Mutating a minibinder against RuvA

The target was the Holliday junction branch migration protein RuvA from Gammaproteobacteria.

Target sequence: MISFIKGVLIEKDPTALLIDVNGIGYEVFVPMTTFYTLGDIDSQVSLYTHFVVREDAQQLYGFKSKVDKKVFQELIKVNGIGARTAIAILSGMDSKTLLHCIENKDYALLATVPGIGKKTAERLVYLYKT

Starting binder sequence: SNDEDEEDYQQMLETKAKVFIMKLEKFMREGQSSPEAERLLAEAKEILKEFRENPGDKAIQKRLAAIIKELVRMIMKIMERMKQQ

Co-folded model of the target and the binder:
């Protein structure tokens, strides 16, 4: 539903951003690899987003690039990887490197990523469509 | 469910701690070591060990979350220093 957000960065905290879009404040969760690319408070920010809607929660996840968003979406397809854990994984390794490992079936390198064990690495490769 | 949310939170905390410990260790190997970074790394590893022994303990969860924020701040300082070279 919400696939992108553009606004003014009001709060810049590693646990969450607050982005003002014409007077509406959006809380956005981002991996550290996106967080590092952001400017100072009051600067303009533009992110690709993934919107999670549950009965008891509405959460917005943000990414600097479409590749980051795609890798996030592949990660959360794996049973046992929730959205917050996927953000944590993407904080440790850039998405292009992760995607390359998945495409080349580099199970050994994938399994070195915190949050990705051997079983998870196998499931990621299995579920990925090239 | 509440059980799935709690398990995801515990996994997220553990994953973040490991990620940022590894990242700080890498920077220290690349010449960004300092007494402050060494102390922080040692403390973070100790808290992570305690967390893994009892991940449901809310006090330990709070300590782990706090040390994760300190790890992030240290990493950001290092990255900013490297950028100014």
């Amino acid at each position: 539903m919400i696939s992108f957000i553009k606004g003014v960065l009001i709060e810049k905290d590693p646990t969450a951003l607050l982005i003002d879009v014409n007077g509406i404040g959006y809380e956005v969760f981002v991996p550290m690899t996106t967080f590092y690319t952001l400017g100072d408070i009051d600067s303009q920010v533009s992110l690709y987003t993934h919107f999670v809607v549950r009965e008891d929660a509405q959460q917005l996840y943000g990414f600097k690039s479409k590749v980051d968003k795609k890798v996030f979406q592949e990660l959360i397809k794996v049973n046992g990887i929730g959205a917050r854990t996927a953000i944590a994984i993407l904080s440790g390794m850039d998405s292009k490197t992760l995607l390359h490992c998945i495409e080349n079936k580099d199970y050994a390198l994938l399994a070195t990523v915190p949050g990705i064990g051997k079983k998870t690495a196998e499931r990621l490769v299995y579920l990925y469509k090239t | 469910s509440n059980d799935e949310d709690e398990e995801d939170y515990q996994q997220m905390l553990e994953t973040k701690a490991k990620v940022f410990i590894m990242k700080l260790e890498k920077f220290m190997r690349e010449g960004q070591s300092s007494p402050e970074a060494e102390r922080l790394l040692a403390e973070a590893k100790e808290i992570l060990k305690e967390f893994r022994e009892n991940p449901g303990d809310k006090a330990i969860q709070k300590r782990l979350a706090a040390i994760i924020k300190e790890l992030v701040r240290m990493i950001m300082k290092i990255m900013e220093r490297m950028k100014q070279q």

All structures and effects on binding described here were computed predictions, and none was measured.

Round 1. E80K reversed a charge on binder helix 3, where E80 had no steady contact with the target. The model predicted essentially no change in binding, and the parent sequence was kept. K80 found no lasting partner either, which suggested that its charge mattered little.

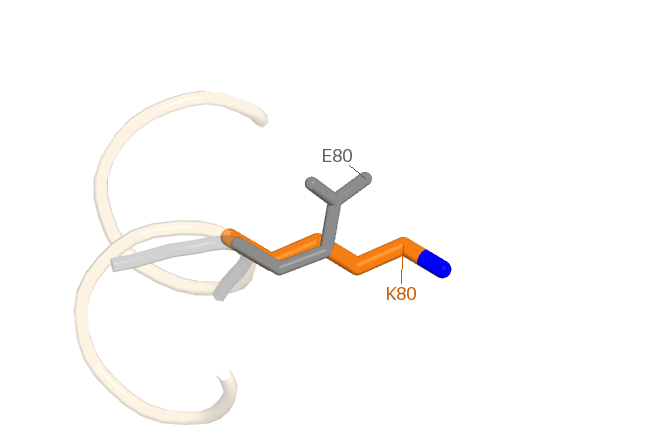
Binder mutation E80K, with the old side chain in gray and the new one in orange; target residues, blue in these close-ups, are too distant to appear here. Dashes in these pictures mark polar contacts in a single prediction; the description keeps to bonds found in a majority of the models.

Round 2. K18Q removed a positive charge from helix 1, where K18 lay against the target's P114. The variant was expected to bind about as well as the parent sequence and was not adopted. Q18 still rested on P114, so that contact apparently did not need a charge. Elsewhere, binder Q11 gained a hydrogen bond to the target's G80 backbone, while binder D8 lost one to the target's T85.

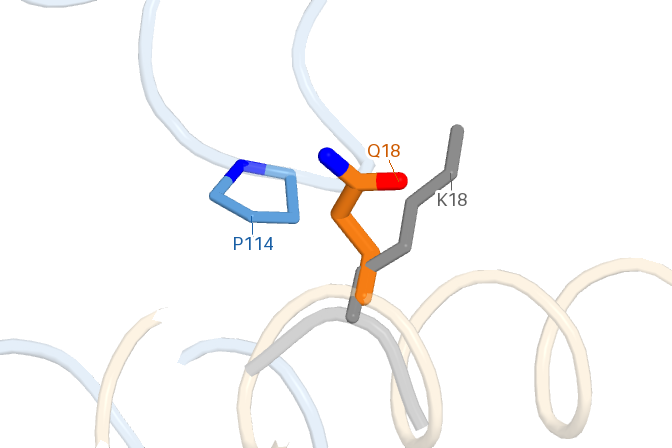
Binder mutation K18Q beside target P114.

Round 3. Q11L/F20L placed leucines at two sites on helix 1. Q11 had packed against the target's T85, and F20 against its M32 and S91. The pair was predicted to impair binding and was dropped. L11 stayed on T85, but L20 lost the phenylalanine's contacts and only grazed the target's Y36. Leucine may have been too short to replace the ring, although the loss of polarity at position 11 could also have contributed.

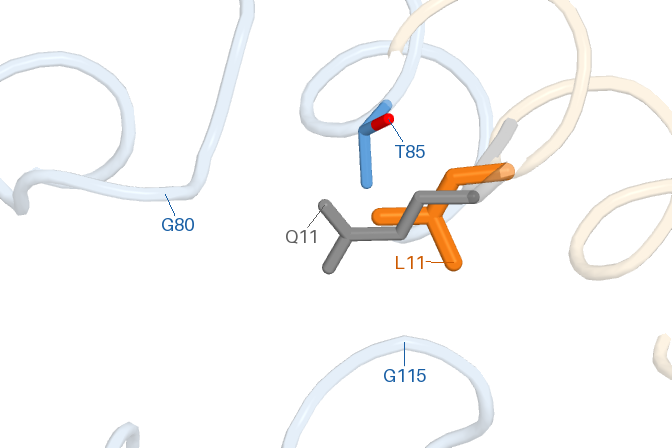
Binder mutation Q11L with target G80, T85 and G115.

Round 4. Q11E/K18R changed the binder residues lying on the target's T85 and P114, respectively. This variant was less likely to bind, by the model, so the parent sequence stood. R18 remained on P114, but E11 only brushed the target's T85 and G115. Binder D8 lost its hydrogen bond to T85, and binder T15 shifted from the target's I89 and P114 toward T85. A carboxylate may have suited this uncharged patch poorly, but its effect could not be separated from the arginine's.

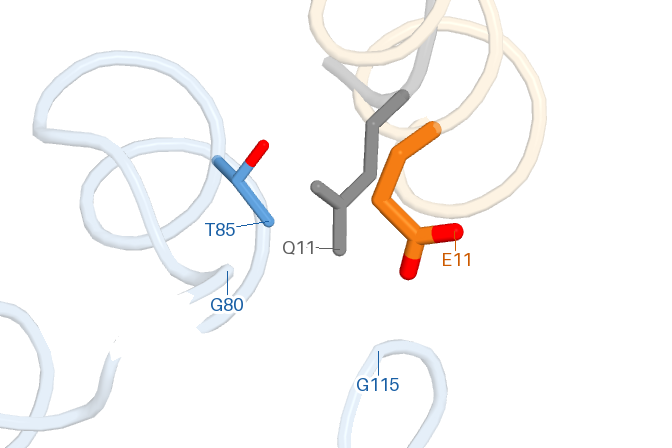
Binder mutation Q11E with target G80, T85 and G115.

Round 5. K18E reversed the charge of the lysine resting on the target's P114. Predicted binding stayed about level, and the mutation was not kept. E18 packed on P114 just as lysine and glutamine had. The proline probably needed only the hydrocarbon stem that all three share.

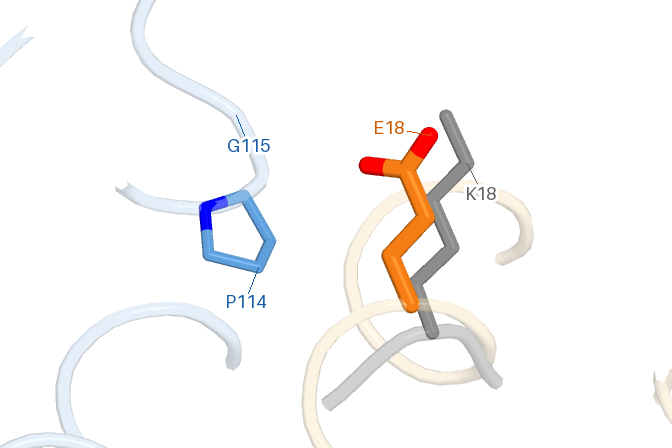
Binder mutation K18E near target P114 and G115.

Round 6. M12L/F20L replaced M12, which lay along the target's R84, and F20, which met its M32 and S91. The variant was expected to be a much weaker binder and was discarded. The model could not place it on the target with confidence, so no new contacts could be read. Branched leucine might have fitted worse than flexible methionine, but F20L had also been part of the predicted decline in round 3.

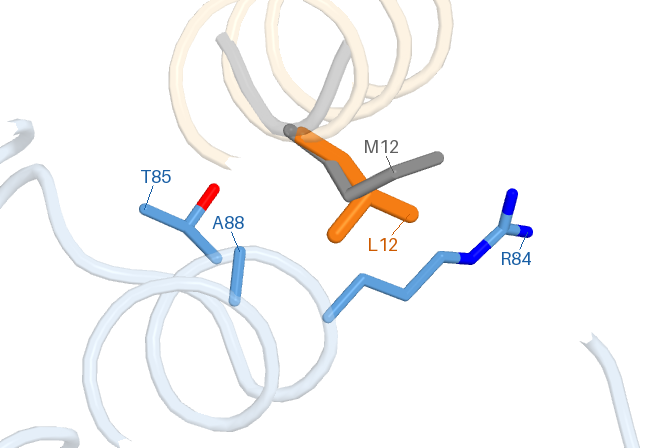
Binder mutation M12L with target R84, T85 and A88, the variant overlaid on the earlier design's pose.

Round 7. F20W/K69L enlarged the ring that contacted the target's M32 and S91, and replaced a helix 3 lysine that lightly touched the target's D13 and T15. Together they were predicted to impair binding severely, and neither was retained. No reliable binding position emerged. Tryptophan may have been too bulky, or leucine may have removed a useful attraction to the acidic D13.

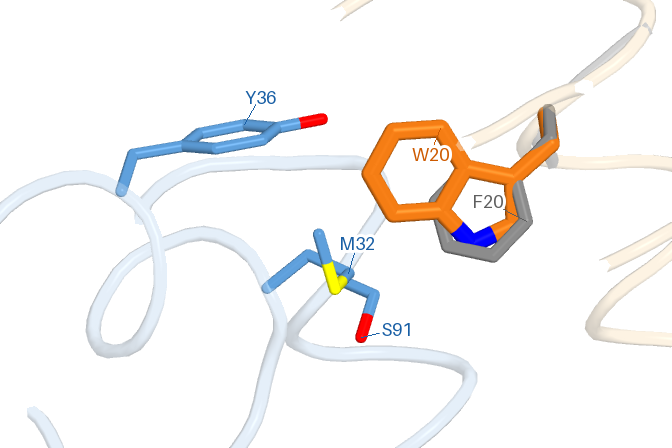
Binder mutation F20W with target M32, Y36 and S91, the variant superimposed on the earlier design's pose.

Round 8. T15I/V19T altered adjacent turns of helix 1. Binder T15 had packed against the target's A88, I89 and P114, and V19 against its G92 and P114. By the model, the variant was more likely to bind, and it became the parent sequence. I15 kept the threonine's contacts and also reached the target's G115, whereas T19 only skimmed S91, G92 and P114. Binder M12 gained packing on the target's A88, and binder K69 formed a salt bridge with its D13. Isoleucine plausibly filled the nonpolar patch better while keeping threonine's branching near the backbone, though neither mutation was tested alone.

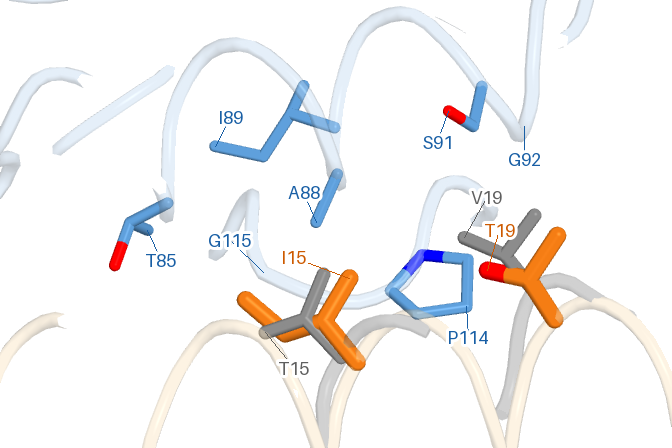
Binder mutations T15I/V19T among target T85, A88, I89, S91, G92, P114 and G115.

Round 9. Y9R/T19N replaced Y9, which packed against the target's R84, and T19, which sat loosely by its S91, G92 and P114. A weaker binder was expected from this pair, which was set aside. N19 hydrogen-bonded to the target's A88 backbone and packed on G92, but R9 made no steady contact. Trading a ring on R84 for a like charge may have cost more than the new hydrogen bond supplied.

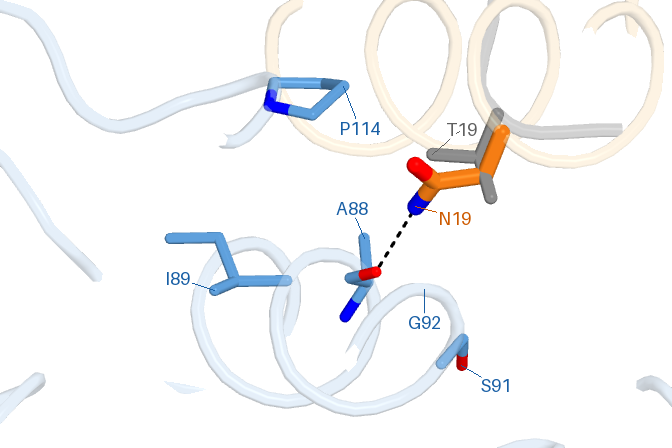
Binder mutation T19N with target A88, I89, S91, G92 and P114.

Round 10. Q11N/E80K shortened Q11, which in this parent sequence both packed on and hydrogen-bonded to the target's T85, and again reversed the charge of E80, which had no steady partner. The combination was predicted to improve binding, and both mutations were carried forward. N11 packed on T85 without the hydrogen bond, and K80 remained clear of the target. E80K had been neutral in round 1, which pointed toward Q11N, although the background had since changed. The contacts did not explain the gain.

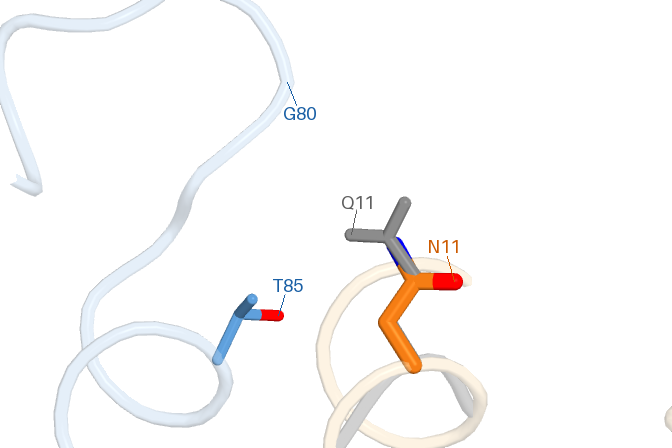
Binder mutation Q11N near target G80 and T85.

Round 11. I15W/F20L replaced I15, seated on the target's A88, I89, P114 and G115, and F20, which lay on its M32 and S91. The model rated the variant far less likely to bind, and the parent sequence was unchanged. Its placement was too uncertain to assign contacts. Tryptophan probably overfilled the isoleucine's site, though F20L again confounded the reading.

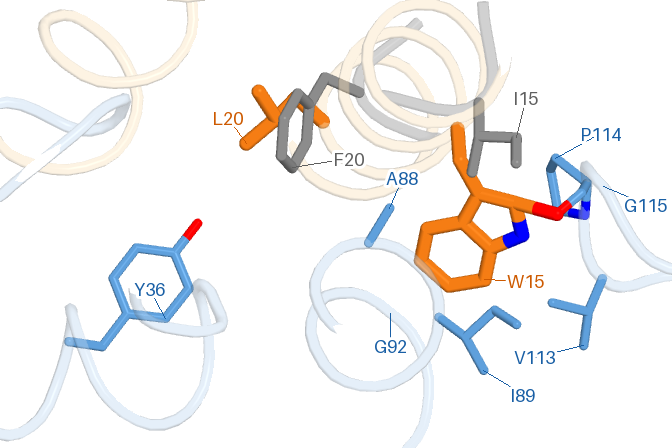
Binder mutations I15W/F20L with target Y36, A88, I89, G92, V113, P114 and G115.

Round 12. I15L exchanged the isoleucine on the target's A88, I89, P114 and G115 for its isomer. This was predicted to impair binding greatly, so I15 stayed. L15 touched the same residues, but packing was lost elsewhere: binder M12 left the target's A88, K23 left its Y36, and K69 left its P14. Moving the branch one carbon outward may have changed how the whole binder sat. Shape seemed to matter here as well as hydrophobicity.

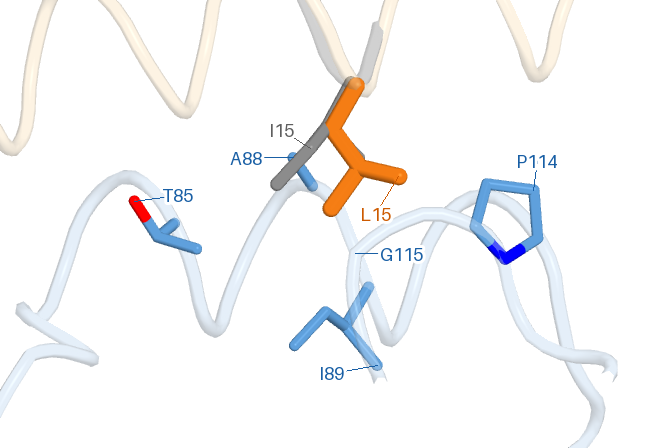
Binder mutation I15L with target T85, A88, I89, P114 and G115.

Round 13. N11T/M12N changed N11, which rested on the target's T85, and M12, which spanned its R84 and A88. The variant was expected to be a far weaker binder and was not taken further. The model found no dependable arrangement for the complex. Short, polar asparagine probably could not reproduce the methionine's packing, but the threonine's share of the effect was unknown.

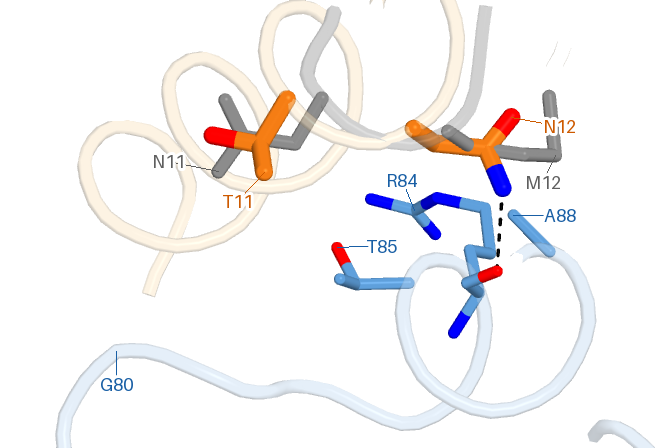
Binder mutations N11T/M12N with target G80, R84, T85 and A88.

Round 14. K16N put a short, neutral amide in place of the helix 1 lysine that packed on the target's A88. A stronger binder was expected, and this variant became the parent sequence. N16 also packed on A88, so the contacts offered no clear explanation. Dropping a long, charged side chain may have lowered the cost of burial or eased repulsion from the target's nearby R84.

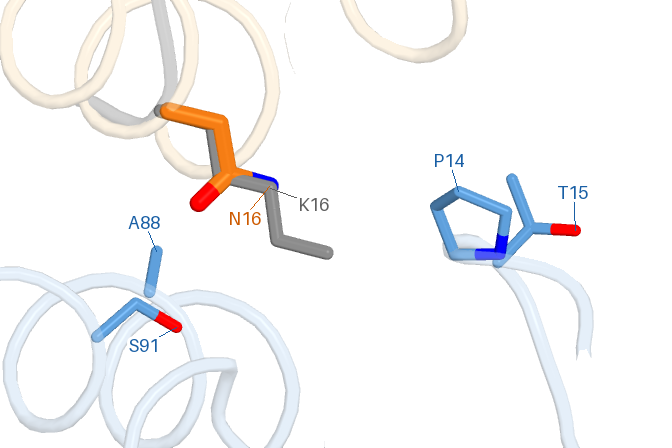
Binder mutation K16N with target P14, T15, A88 and S91.

Round 15. M12F/N16H introduced rings at M12, which touched the target's R84 and A88, and at N16, which touched A88. The pair made the design less likely to bind, by the model, and was left behind. H16 kept A88 and added a hydrogen bond to the target's S91, but F12 held only R84, and binder K69 lost its packing on the target's P14. The rigid rings may have fitted less closely around A88. As in round 9, an added hydrogen bond did not ensure a better prediction.

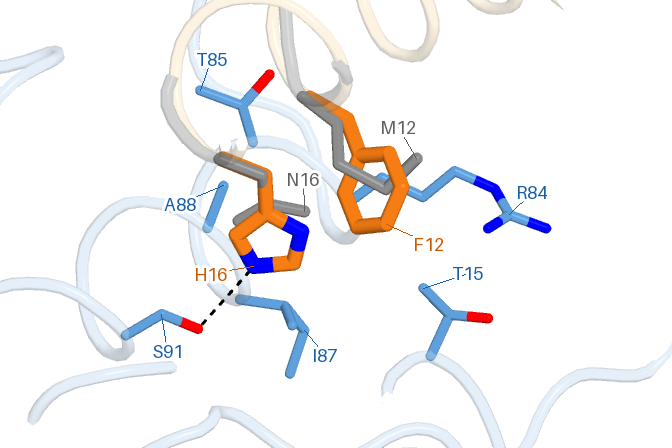
Binder mutations M12F/N16H with target T15, R84, T85, I87, A88 and S91.

Round 16. E7K/K26E reversed two charges on helix 1, neither in steady contact with the target. The predicted effect on binding was negligible, and the parent sequence was retained. K7 and E26 also stayed out of the interface, and the net charge was unchanged, which probably accounted for the result.

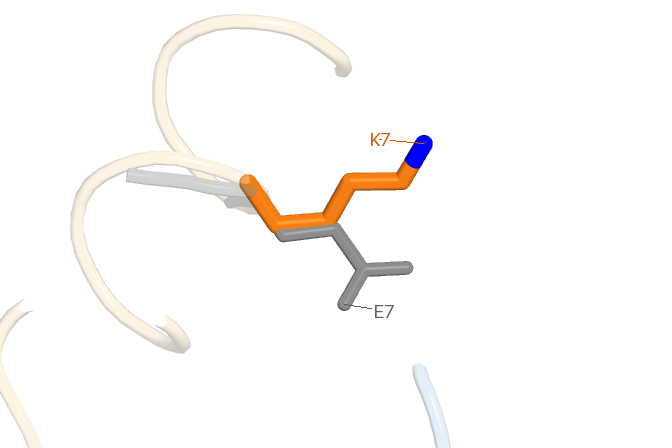
Binder mutation E7K, with no target residue near enough to be drawn.

Round 17. M12D/I15F replaced M12, on the target's R84 and A88, and I15, on its A88, I89, P114 and G115. The model predicted that this would sharply impair binding, and the variant was rejected. It could not be positioned confidently, so any pairing of D12 with R84 remained unsupported. Aspartate may have sacrificed nonpolar packing, and phenylalanine may have crowded a site where even leucine had fared poorly.

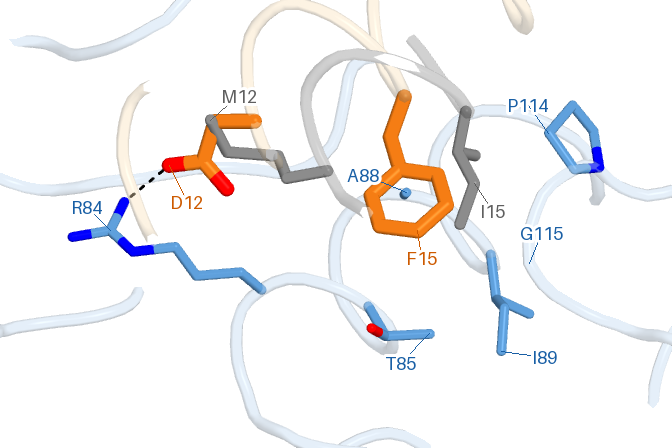
Binder mutations M12D/I15F with target R84, T85, A88, I89, P114 and G115.

The best design was the one from round 14, carrying Q11N/T15I/K16N/V19T/E80K. It had a confidently modelled interface and was predicted to be a much stronger binder than the starting design.

Final binder sequence: SNDEDEEDYQNMLEINAKTFIMKLEKFMREGQSSPEAERLLAEAKEILKEFRENPGDKAIQKRLAAIIKELVRMIMKIMKRMKQQ

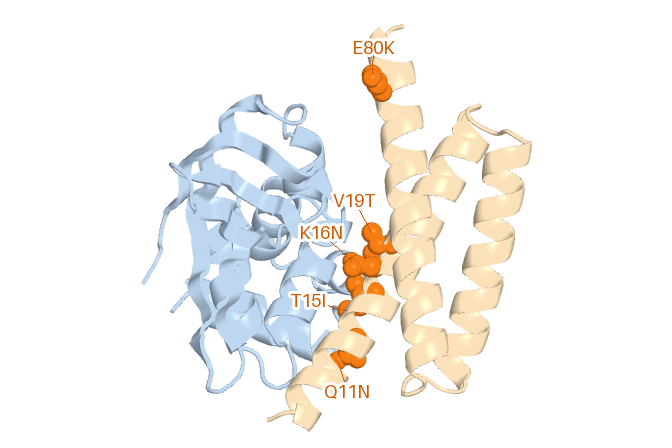
The final complex, with the target in pale blue, the binder in pale orange and the side chains that differ from the start as orange spheres.

For this target, the predictions favored close packing of binder helix 1 on the target's R84, T85, A88, I89 and P114. Position 15 was best served by isoleucine: leucine alone was strongly disfavored, as were pairs containing an aromatic residue there. The favored designs kept flexible M12 across R84 and A88, with aromatic Y9 on R84 and F20 on the target's M32. Every variant replacing one of these was predicted to bind worse, though always with a second mutation present. Short, neutral asparagine was preferred at position 16 and, less certainly, at 11. Position 18 tolerated either charge, and the charge reversals at 7, 26 and 80 mattered little by themselves.

In the final model, binder D8 hydrogen-bonded to the target's R84 backbone and T85, and binder D5 paired with its R54. On helix 3, basic K69 and R73 formed salt bridges with the target's D13, while nonpolar V72, I75, M76 and M79 covered its P14, M32, F35 and Y36. Of these binder residues only K69 was mutated, so their importance was inferred mainly from the structure. Overall, the predictions favored preserving these polar anchors and the fit around A88, and avoiding added bulk, altered branching or short polar replacements at the central nonpolar positions 12 and 15.